The target was Immunity protein 50 of a bacterial polymorphic toxin system.

Target sequence: MDGIIECYWFENEHIGLPRTLFHRIRIPFESFDSGLDYVSQPECTELVVEWINLGLDDPAALDGIEIVMGRTPDVEASIYVGAAHNWYQIEKLTLTRIGTRYEVKCTGKVEFSREGVANDELFAFETMVEYRGAV

Starting nanobody, numbered sequentially along the chain: QVQLQESGGGSVQAGGSLRLSCVASGSTSLIRATDWYRQAPGKQRELVAGITLPGLTHYGDFVKGRFTISRDNAKNTVYLQMDSLKPEDTAVYYCAARVRDLNGDNYTYWGHGTQVTVSS

This is the structural model for those sequences.
Amino acid sequence: MDGIIECYWFENEHIGLPRTLFHRIRIPFESFDSGLDYVSQPECTELVVEWINLGLDDPAALDGIEIVMGRTPDVEASIYVGAAHNWYQIEKLTLTRIGTRYEVKCTGKVEFSREGVANDELFAFETMVEYRGAV
Amino acid sequence: QVQLQESGGGSVQAGGSLRLSCVASGSTSLIRATDWYRQAPGKQRELVAGITLPGLTHYGDFVKGRFTISRDNAKNTVYLQMDSLKPEDTAVYYCAARVRDLNGDNYTYWGHGTQVTVSS
Repeated sequence: MDGIIECYWFENEHIGLPRTLFHRIRIPFESFDSGLDYVSQPECTELVVEWINLGLDDPAALDGIEIVMGRTPDVEASIYVGAAHNWYQIEKLTLTRIGTRYEVKCTGKVEFSREGVANDELFAFETMVEYRGAV
Repeated sequence: QVQLQESGGGSVQAGGSLRLSCVASGSTSLIRATDWYRQAPGKQRELVAGITLPGLTHYGDFVKGRFTISRDNAKNTVYLQMDSLKPEDTAVYYCAARVRDLNGDNYTYWGHGTQVTVSS
């Protein structure tokens, strides 16, 4: 199943954030065995990459976009595994247009230890996403 | 530090409705997401619903459109509207807040839970 990339407007006067366009990527991971003995198997989940601020005039101009640790500090990603939402620290995520969809290549680390789920784990993946416009 | 207080639990007949509330206090500006979990006696805790700061919602598969999560930012309150309740929904329901502090460290804070009992 393809993932989704979408955009939304957000503003927060309390923190001085003017109305800003953000993108979000949602990537489903179908049934898998997490190896955790305290939850039912298989697990099924979604990785969510939130708060992507690209400064684009055209929100659909996503070919060649890179999210890189240290250059996109506000981006937050997480994945629900082991009965907890675990932060995913993105090292690098790239989008490449392929026809009407985008190929996502991503490397990073799931911070399982902060939730008491497991040791932290390097996690890399490649998948396809469809841009679905504003929500 | 974040404190969470659930309310709205109780006993209802099958097919009935309840609305749970989770009121947050403390460092609420650091909350990135709020989730509802439930745990029945002898069963593992499971995710019921979640809502992130920008408004993305997620539901456990067993919900099947019967529950709706929502948020009132002015009251620092997250709600769980539970309709078409079934006996298998009987559990203690917990509110959890996912927080990222100024150092980038992640924490989860939990409420004390509220009992929901659905009789057949």

All structures and binding changes described here were computed predictions, not lab measurements.

The first mutant put glutamate in place of Asp35, in the binder's CDR1 loop, and the prediction marked it as affinity-reducing. Asp35 had only grazed the target's His85, yet with glutamate the binder could not be placed reliably on the target. The swap kept the charge and added one carbon, so length may have mattered. The starting design remained the running best.

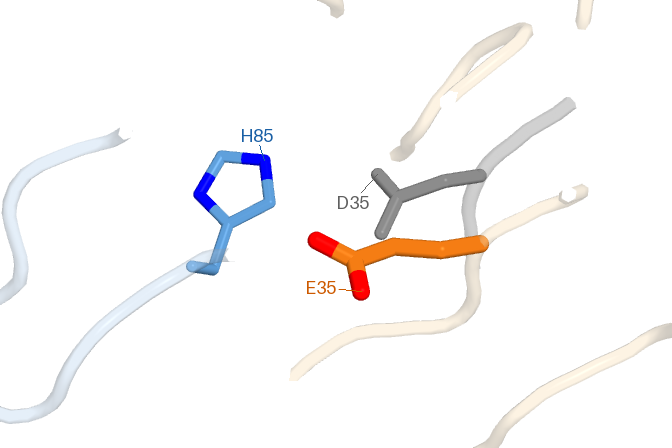
Glutamate in place of Asp35 near the target's His85, with the old side chain in gray, the new one in orange and the target residue in blue. Throughout, dashed lines are the polar contacts of just the one model drawn; only those that persist from model to model count as bonds in the text.

With leucine in place of the same Asp35, the binder was predicted to underperform the running best. Leucine is close to aspartate in shape but greasy and uncharged, and no convincing complex emerged. The spot near the target's His85 may have preferred a small polar group, though the faint original contact explained little.

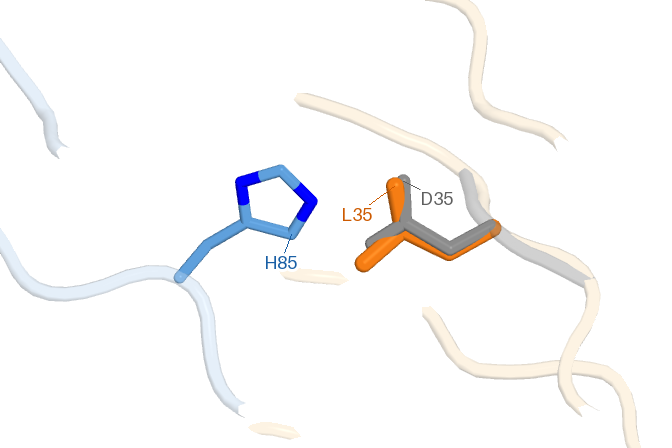
Leucine in place of Asp35 near the target's His85, with the mutant laid onto the earlier design's pose.

Applied to the binder's CDR3, serine in place of Arg100 was predicted to be detrimental to binding. The arginine had rested against the target's Glu76, and without it the binding position became uncertain. Serine probably lacked the reach and positive charge that suited this acidic neighbor.

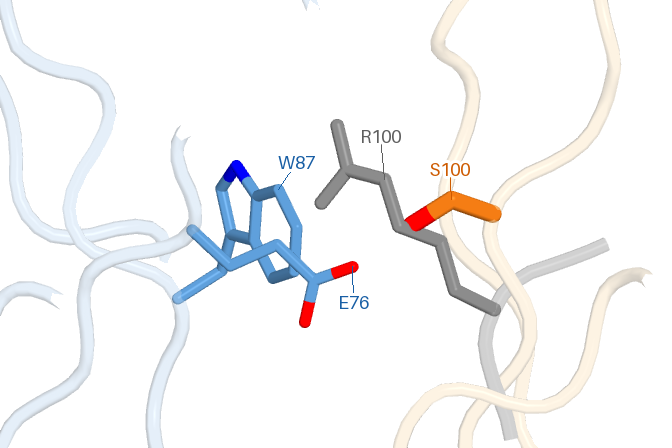
Serine in place of Arg100, with the target's Glu76 and Trp87.

The computed effect of phenylalanine in place of Asp105, also in CDR3, was about neutral. Aspartate had formed a salt bridge with the target's Arg114, and phenylalanine lay against that same residue. Aromatic rings can pair well with arginine, so one useful contact may have replaced another. The swap was not kept.

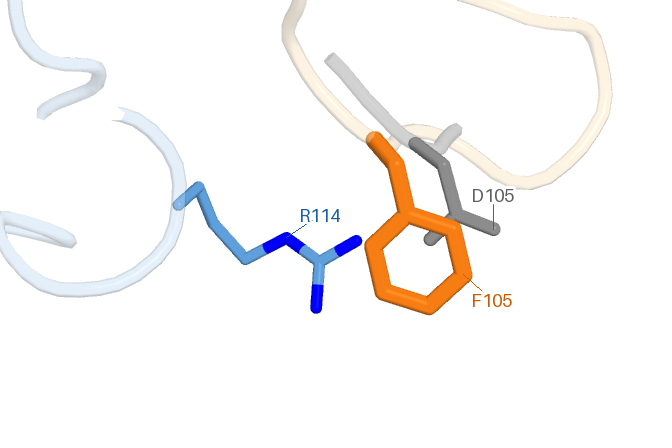
Phenylalanine in place of Asp105, beside the target's Arg114.

Lysine in place of Arg32 in CDR1, together with glycine in place of Pro54 in CDR2, amounted to a predicted downgrade. Arg32 had made a salt bridge with the target's Glu76 and leaned on its Trp87, while Pro54 had nestled against the target's Tyr8, Glu50 and Trp51. The mutant had no dependable bound structure. Lysine lacks arginine's flat, hydrogen-bonding head and glycine lacks proline's rigid ring, so either swap could have been responsible.

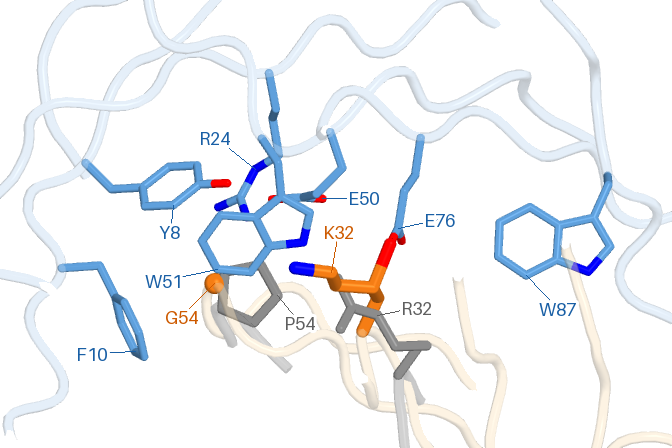
Glycine in place of Pro54 and lysine in place of Arg32, with target residues including Tyr8, Glu50, Trp51, Glu76 and Trp87.

In the mutant with glutamate in place of Arg32, the binder's modelled hold on the target was weaker. The swap put a negative charge where a positive one had paired with the target's Glu76. Losing that pairing, perhaps with added repulsion, was a likely cause, although the new complex was too uncertain to inspect.

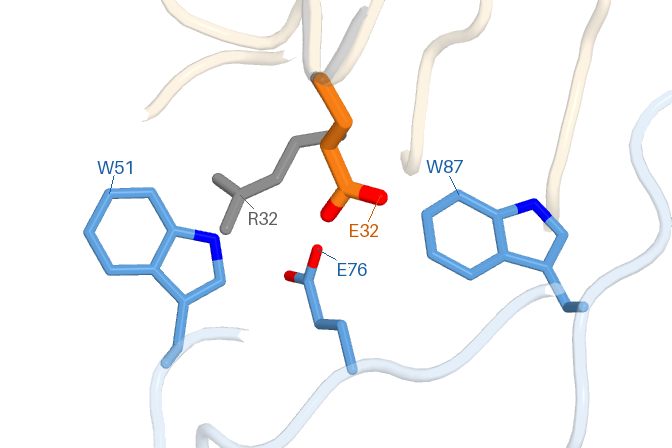
Glutamate in place of Arg32, laid onto the earlier design's pose, with the target's Trp51, Glu76 and Trp87.

The next mutant combined leucine in place of Arg32 with serine in place of Asp35, both in CDR1, and was classed as affinity-reducing in the prediction. Leucine could not reproduce the salt bridge to the target's Glu76, and serine removed the charge near its His85. No clear binding arrangement appeared, and the two effects could not be separated.

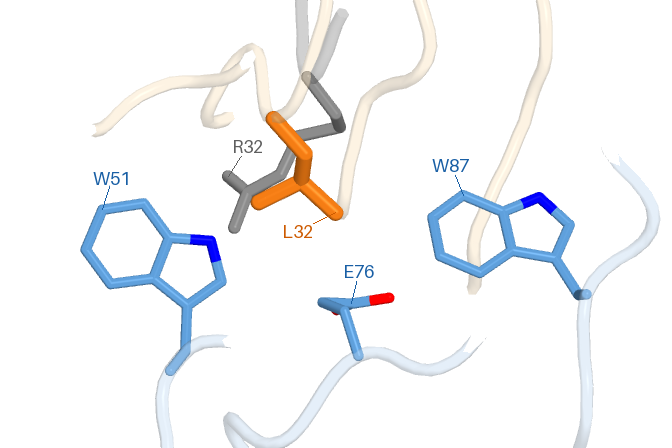
Leucine in place of Arg32, with the target's Trp51, Glu76 and Trp87.

With methionine in place of Arg100 in CDR3, the binder was expected to fall short of the running best. Methionine offered much of the length with which arginine had reached the target's Glu76, but like serine it left the docking in doubt. That suggested the position needed arginine's charged, hydrogen-bonding tip.

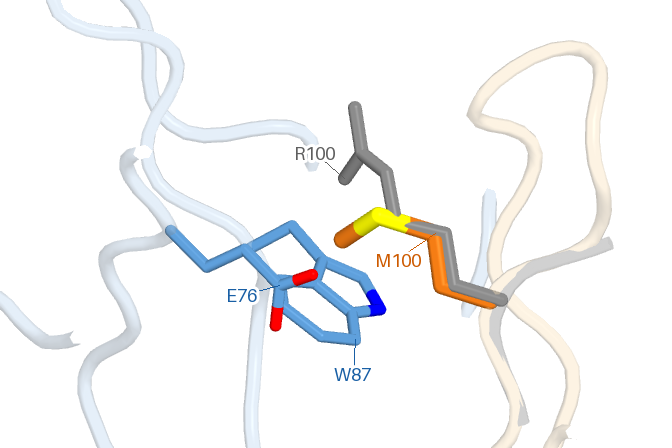
Methionine in place of Arg100, laid onto the earlier design's pose, with the target's Glu76 and Trp87.

Applied together, glutamate in place of Asp35 in CDR1 and leucine in place of Tyr107 in CDR3 were predicted to be highly beneficial for binding. Glu35 only brushed the target's Tyr80 and His85, and neither tyrosine nor leucine at 107 touched the target consistently. The binder shifted, however. Its Ser29 gained a backbone hydrogen bond to the target's Asn12, its Arg32 met the target's Trp51, and its framework Leu47 made a backbone-to-backbone hydrogen bond with the target's Ala83.

Since Glu35 alone had been unfavorable, the leucine was the likely source of the gain, perhaps by changing how CDR3 sat. This double mutant became the running best.

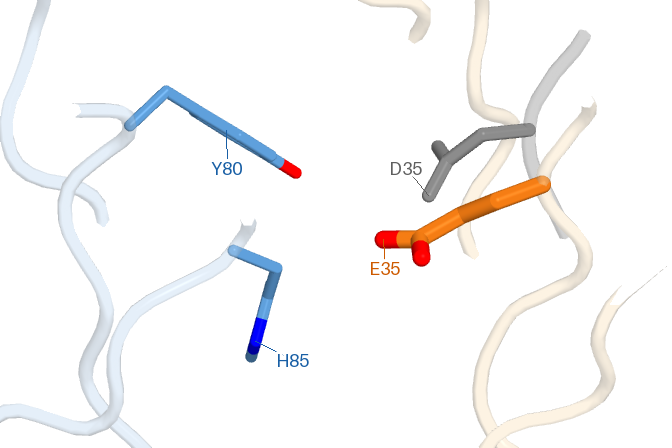
Glutamate in place of Asp35, with the target's Tyr80 and His85.

The modelled effect of lysine in place of Leu30 plus glutamate in place of Arg32, both in CDR1, was strongly detrimental. Leu30 had only skimmed the target's Ile15, whereas Arg32 had lain against the target's Trp51 and paired with its Glu76. The mutant found no settled position. Reversing the charge at 32 had already hurt on its own, but the lysine's share remained unknown.

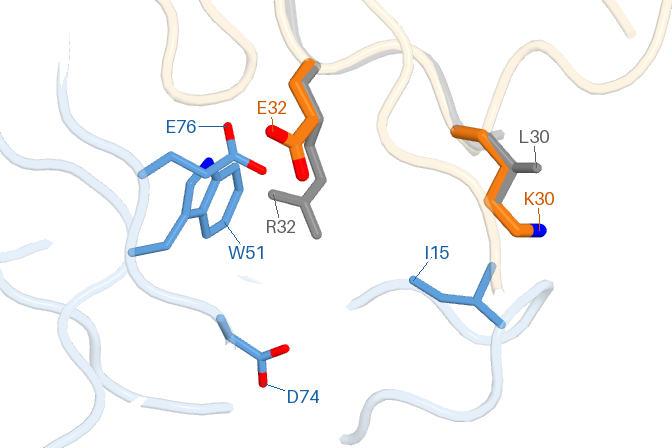
Glutamate in place of Arg32 and lysine in place of Leu30, laid onto the earlier design's pose, with the target's Ile15, Trp51, Asp74 and Glu76.

Isoleucine in place of Leu56, in CDR2, came out as a large downgrade to predicted binding. Leucine had fitted against the target's Arg24, Arg26 and Val48, while isoleucine gave no trustworthy complex. The two are equal in size and similarly greasy, but isoleucine branches closer to the backbone, so this patch seemed sensitive to shape.

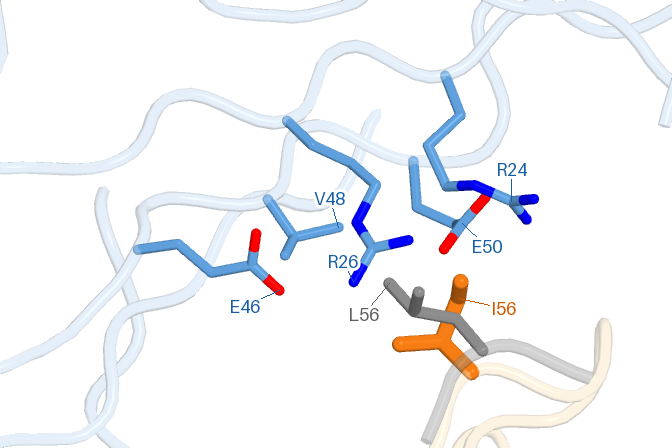
Isoleucine in place of Leu56, with target residues including Arg24, Arg26 and Val48.

In the mutant with phenylalanine in place of Ser29, in CDR1, the binder's predicted grip was stronger. Ser29 had touched the target's His14 and made a backbone hydrogen bond to its Asn12, while phenylalanine made no lasting target contact. The gains appeared nearby: the binder's Leu30 settled onto the target's Phe10 and Ile15, and Arg32 hydrogen-bonded to the backbone of the target's Asp74. The ring may have helped by repositioning the loop. This mutant became the running best.

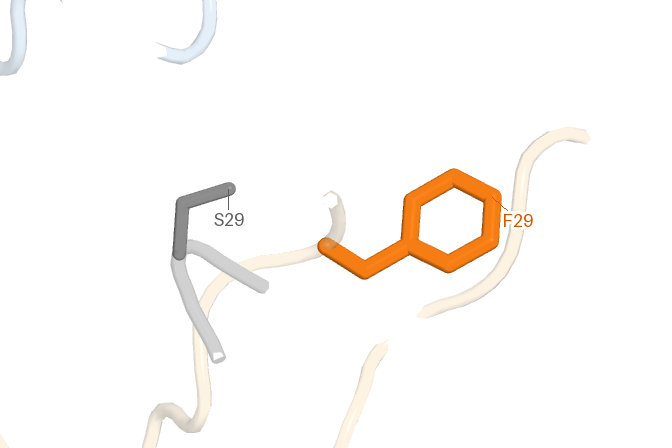
Phenylalanine in place of Ser29, with the old binder laid onto the new pose and no target residue close enough to draw.

Methionine in place of Pro54 in CDR2, paired with isoleucine in place of Leu107 in CDR3, was computed to be sharply affinity-reducing. Proline had sat against the target's Tyr8 and Trp51, Leu107 had no regular partner on the target, and the mutant could not be docked with confidence. A flexible methionine may have fitted those rings poorly, but an indirect effect from position 107 was also possible.

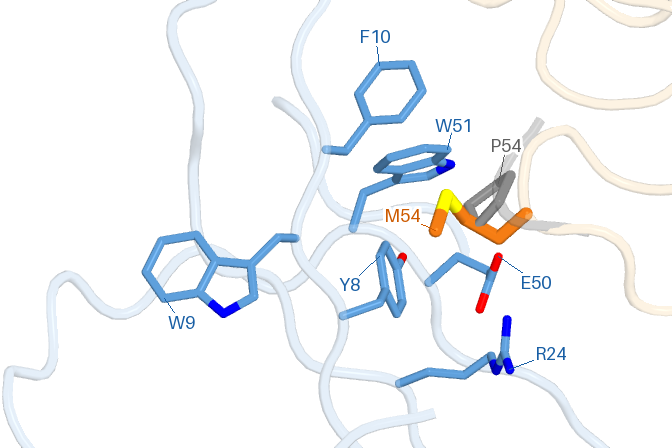
Methionine in place of Pro54, with target residues including Tyr8, Phe10, Glu50 and Trp51.

With aspartate in place of Glu35, restoring the original CDR1 residue, the binder was predicted to outbind the running best. Glutamate had by now been pressing on the target's His85. Aspartate hardly reached it, and the binder's framework Tyr37 gained contact with the target's Ala84. The shorter acid may have let the surfaces sit closer. This mutant became the running best, carrying Phe29 and Leu107 forward.

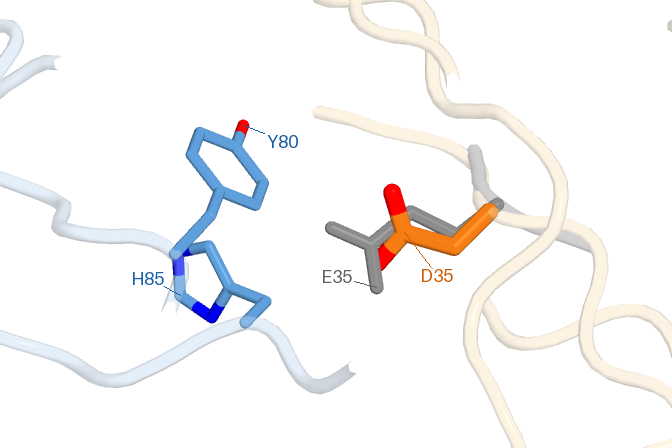
Aspartate in place of Glu35, with the target's Tyr80 and His85.

Applied to this binder, phenylalanine in place of Arg98 in CDR3 was predicted to be very harmful to binding. Both side chains lay against the target's His85 and Trp87, but only arginine hydrogen-bonded to His85. Elsewhere, the binder's Asp35 gained a hydrogen bond to the target's Tyr80, and Arg32 reached Trp87 but lost the target's Trp51 and Asp74. The binder's Leu30 also came off the target's Phe10. Packing alone apparently could not replace arginine's polar contact or keep CDR1 seated as before.

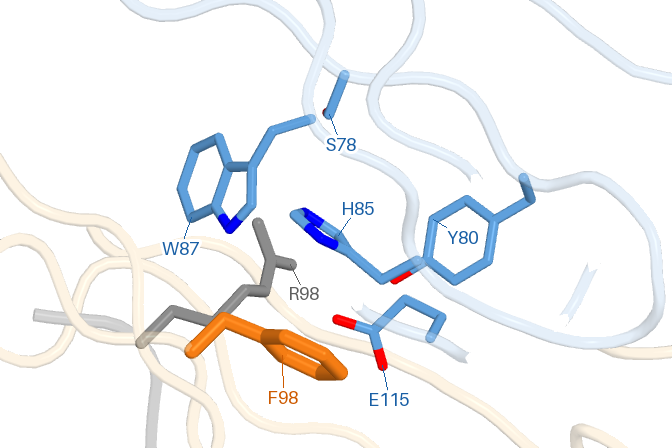
Phenylalanine in place of Arg98, with target residues including Tyr80, His85 and Trp87.

The predicted effect of serine in place of Pro54, in CDR2, was severely detrimental. Serine still touched the target's Tyr8 and Trp51 and even added hydrogen bonds to its Arg24 and Glu50, while the binder's Leu47 lost contact with the target's Ala84. Those contacts did not explain so large a drop. Proline's stiffness and nonpolar ring may have been worth more than the new hydrogen bonds.

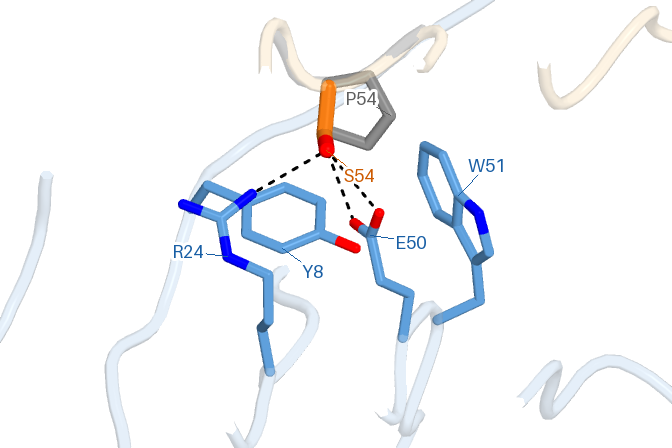
Serine in place of Pro54, with the target's Tyr8, Arg24, Glu50 and Trp51.

Leucine in place of the binder's Pro54 counted as a major downgrade to computed binding. Where proline had tucked against the target's Tyr8 and Trp51, leucine yielded no well-defined complex. Being hydrophobic was apparently not enough, which again pointed to proline's compact shape or its restraint on the loop.

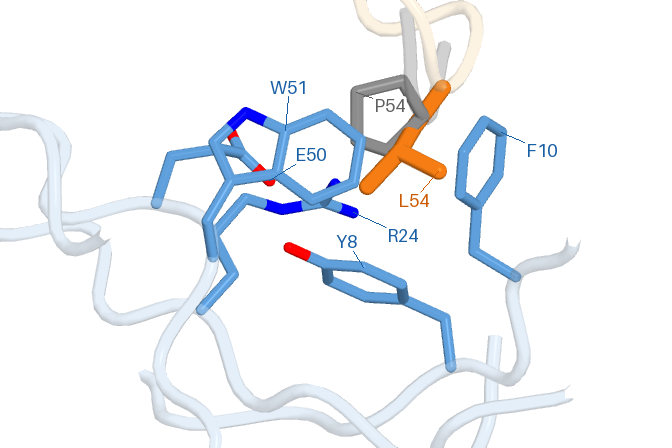
Leucine in place of Pro54, with target residues including Tyr8, Phe10 and Trp51.

The best design overall carried phenylalanine in place of Ser29 and leucine in place of Tyr107, with Asp35 restored. It was predicted to bind far better than the starting nanobody, and its interface was modelled with confidence.

Final sequence: QVQLQESGGGSVQAGGSLRLSCVASGSTFLIRATDWYRQAPGKQRELVAGITLPGLTHYGDFVKGRFTISRDNAKNTVYLQMDSLKPEDTAVYYCAARVRDLNGDNLTYWGHGTQVTVSS

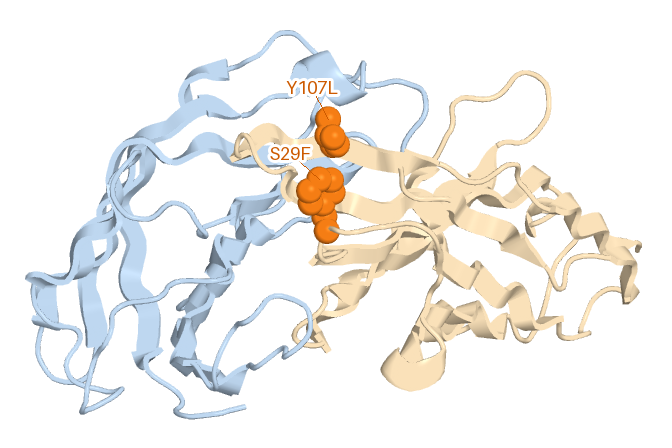
The whole final complex, with the target in pale blue, the binder in pale orange and the side chains that differ from the start as orange spheres.

The predictions favored arginine at binder positions 32, 98 and 100, facing an acidic and aromatic surface. In the final complex, Arg32 formed salt bridges with the target's Asp74 and Glu76 and lay on its Trp51. Arg98 engaged the target's His85 and Trp87, and Arg100 hydrogen-bonded to the target's backbone at Pro73 and Val75.

In CDR2 they favored nonpolar side chains of a particular shape: proline at 54 against the target's Tyr8 and Trp51, and leucine at 56 against its Arg24, Arg26 and Val48. The framework took part too, though it was never varied. The binder's Tyr37 and Leu47 covered the target's Tyr80 and Ala83 to His85, and its Arg45 paired with the target's Glu115.

Around these contacts, the predictions favored a short acid at binder position 35 and accepted either aspartate or phenylalanine at 105. They preferred phenylalanine at 29 and leucine at 107, where neither held a steady target contact and both presumably helped other residues into place. The swaps they weighed against were removing or reversing the charge of the CDR arginines at 32, 98 and 100, lengthening Asp35 or making it greasy, moving the branch of Leu56, and replacing Pro54, even with a residue that offered extra hydrogen bonds.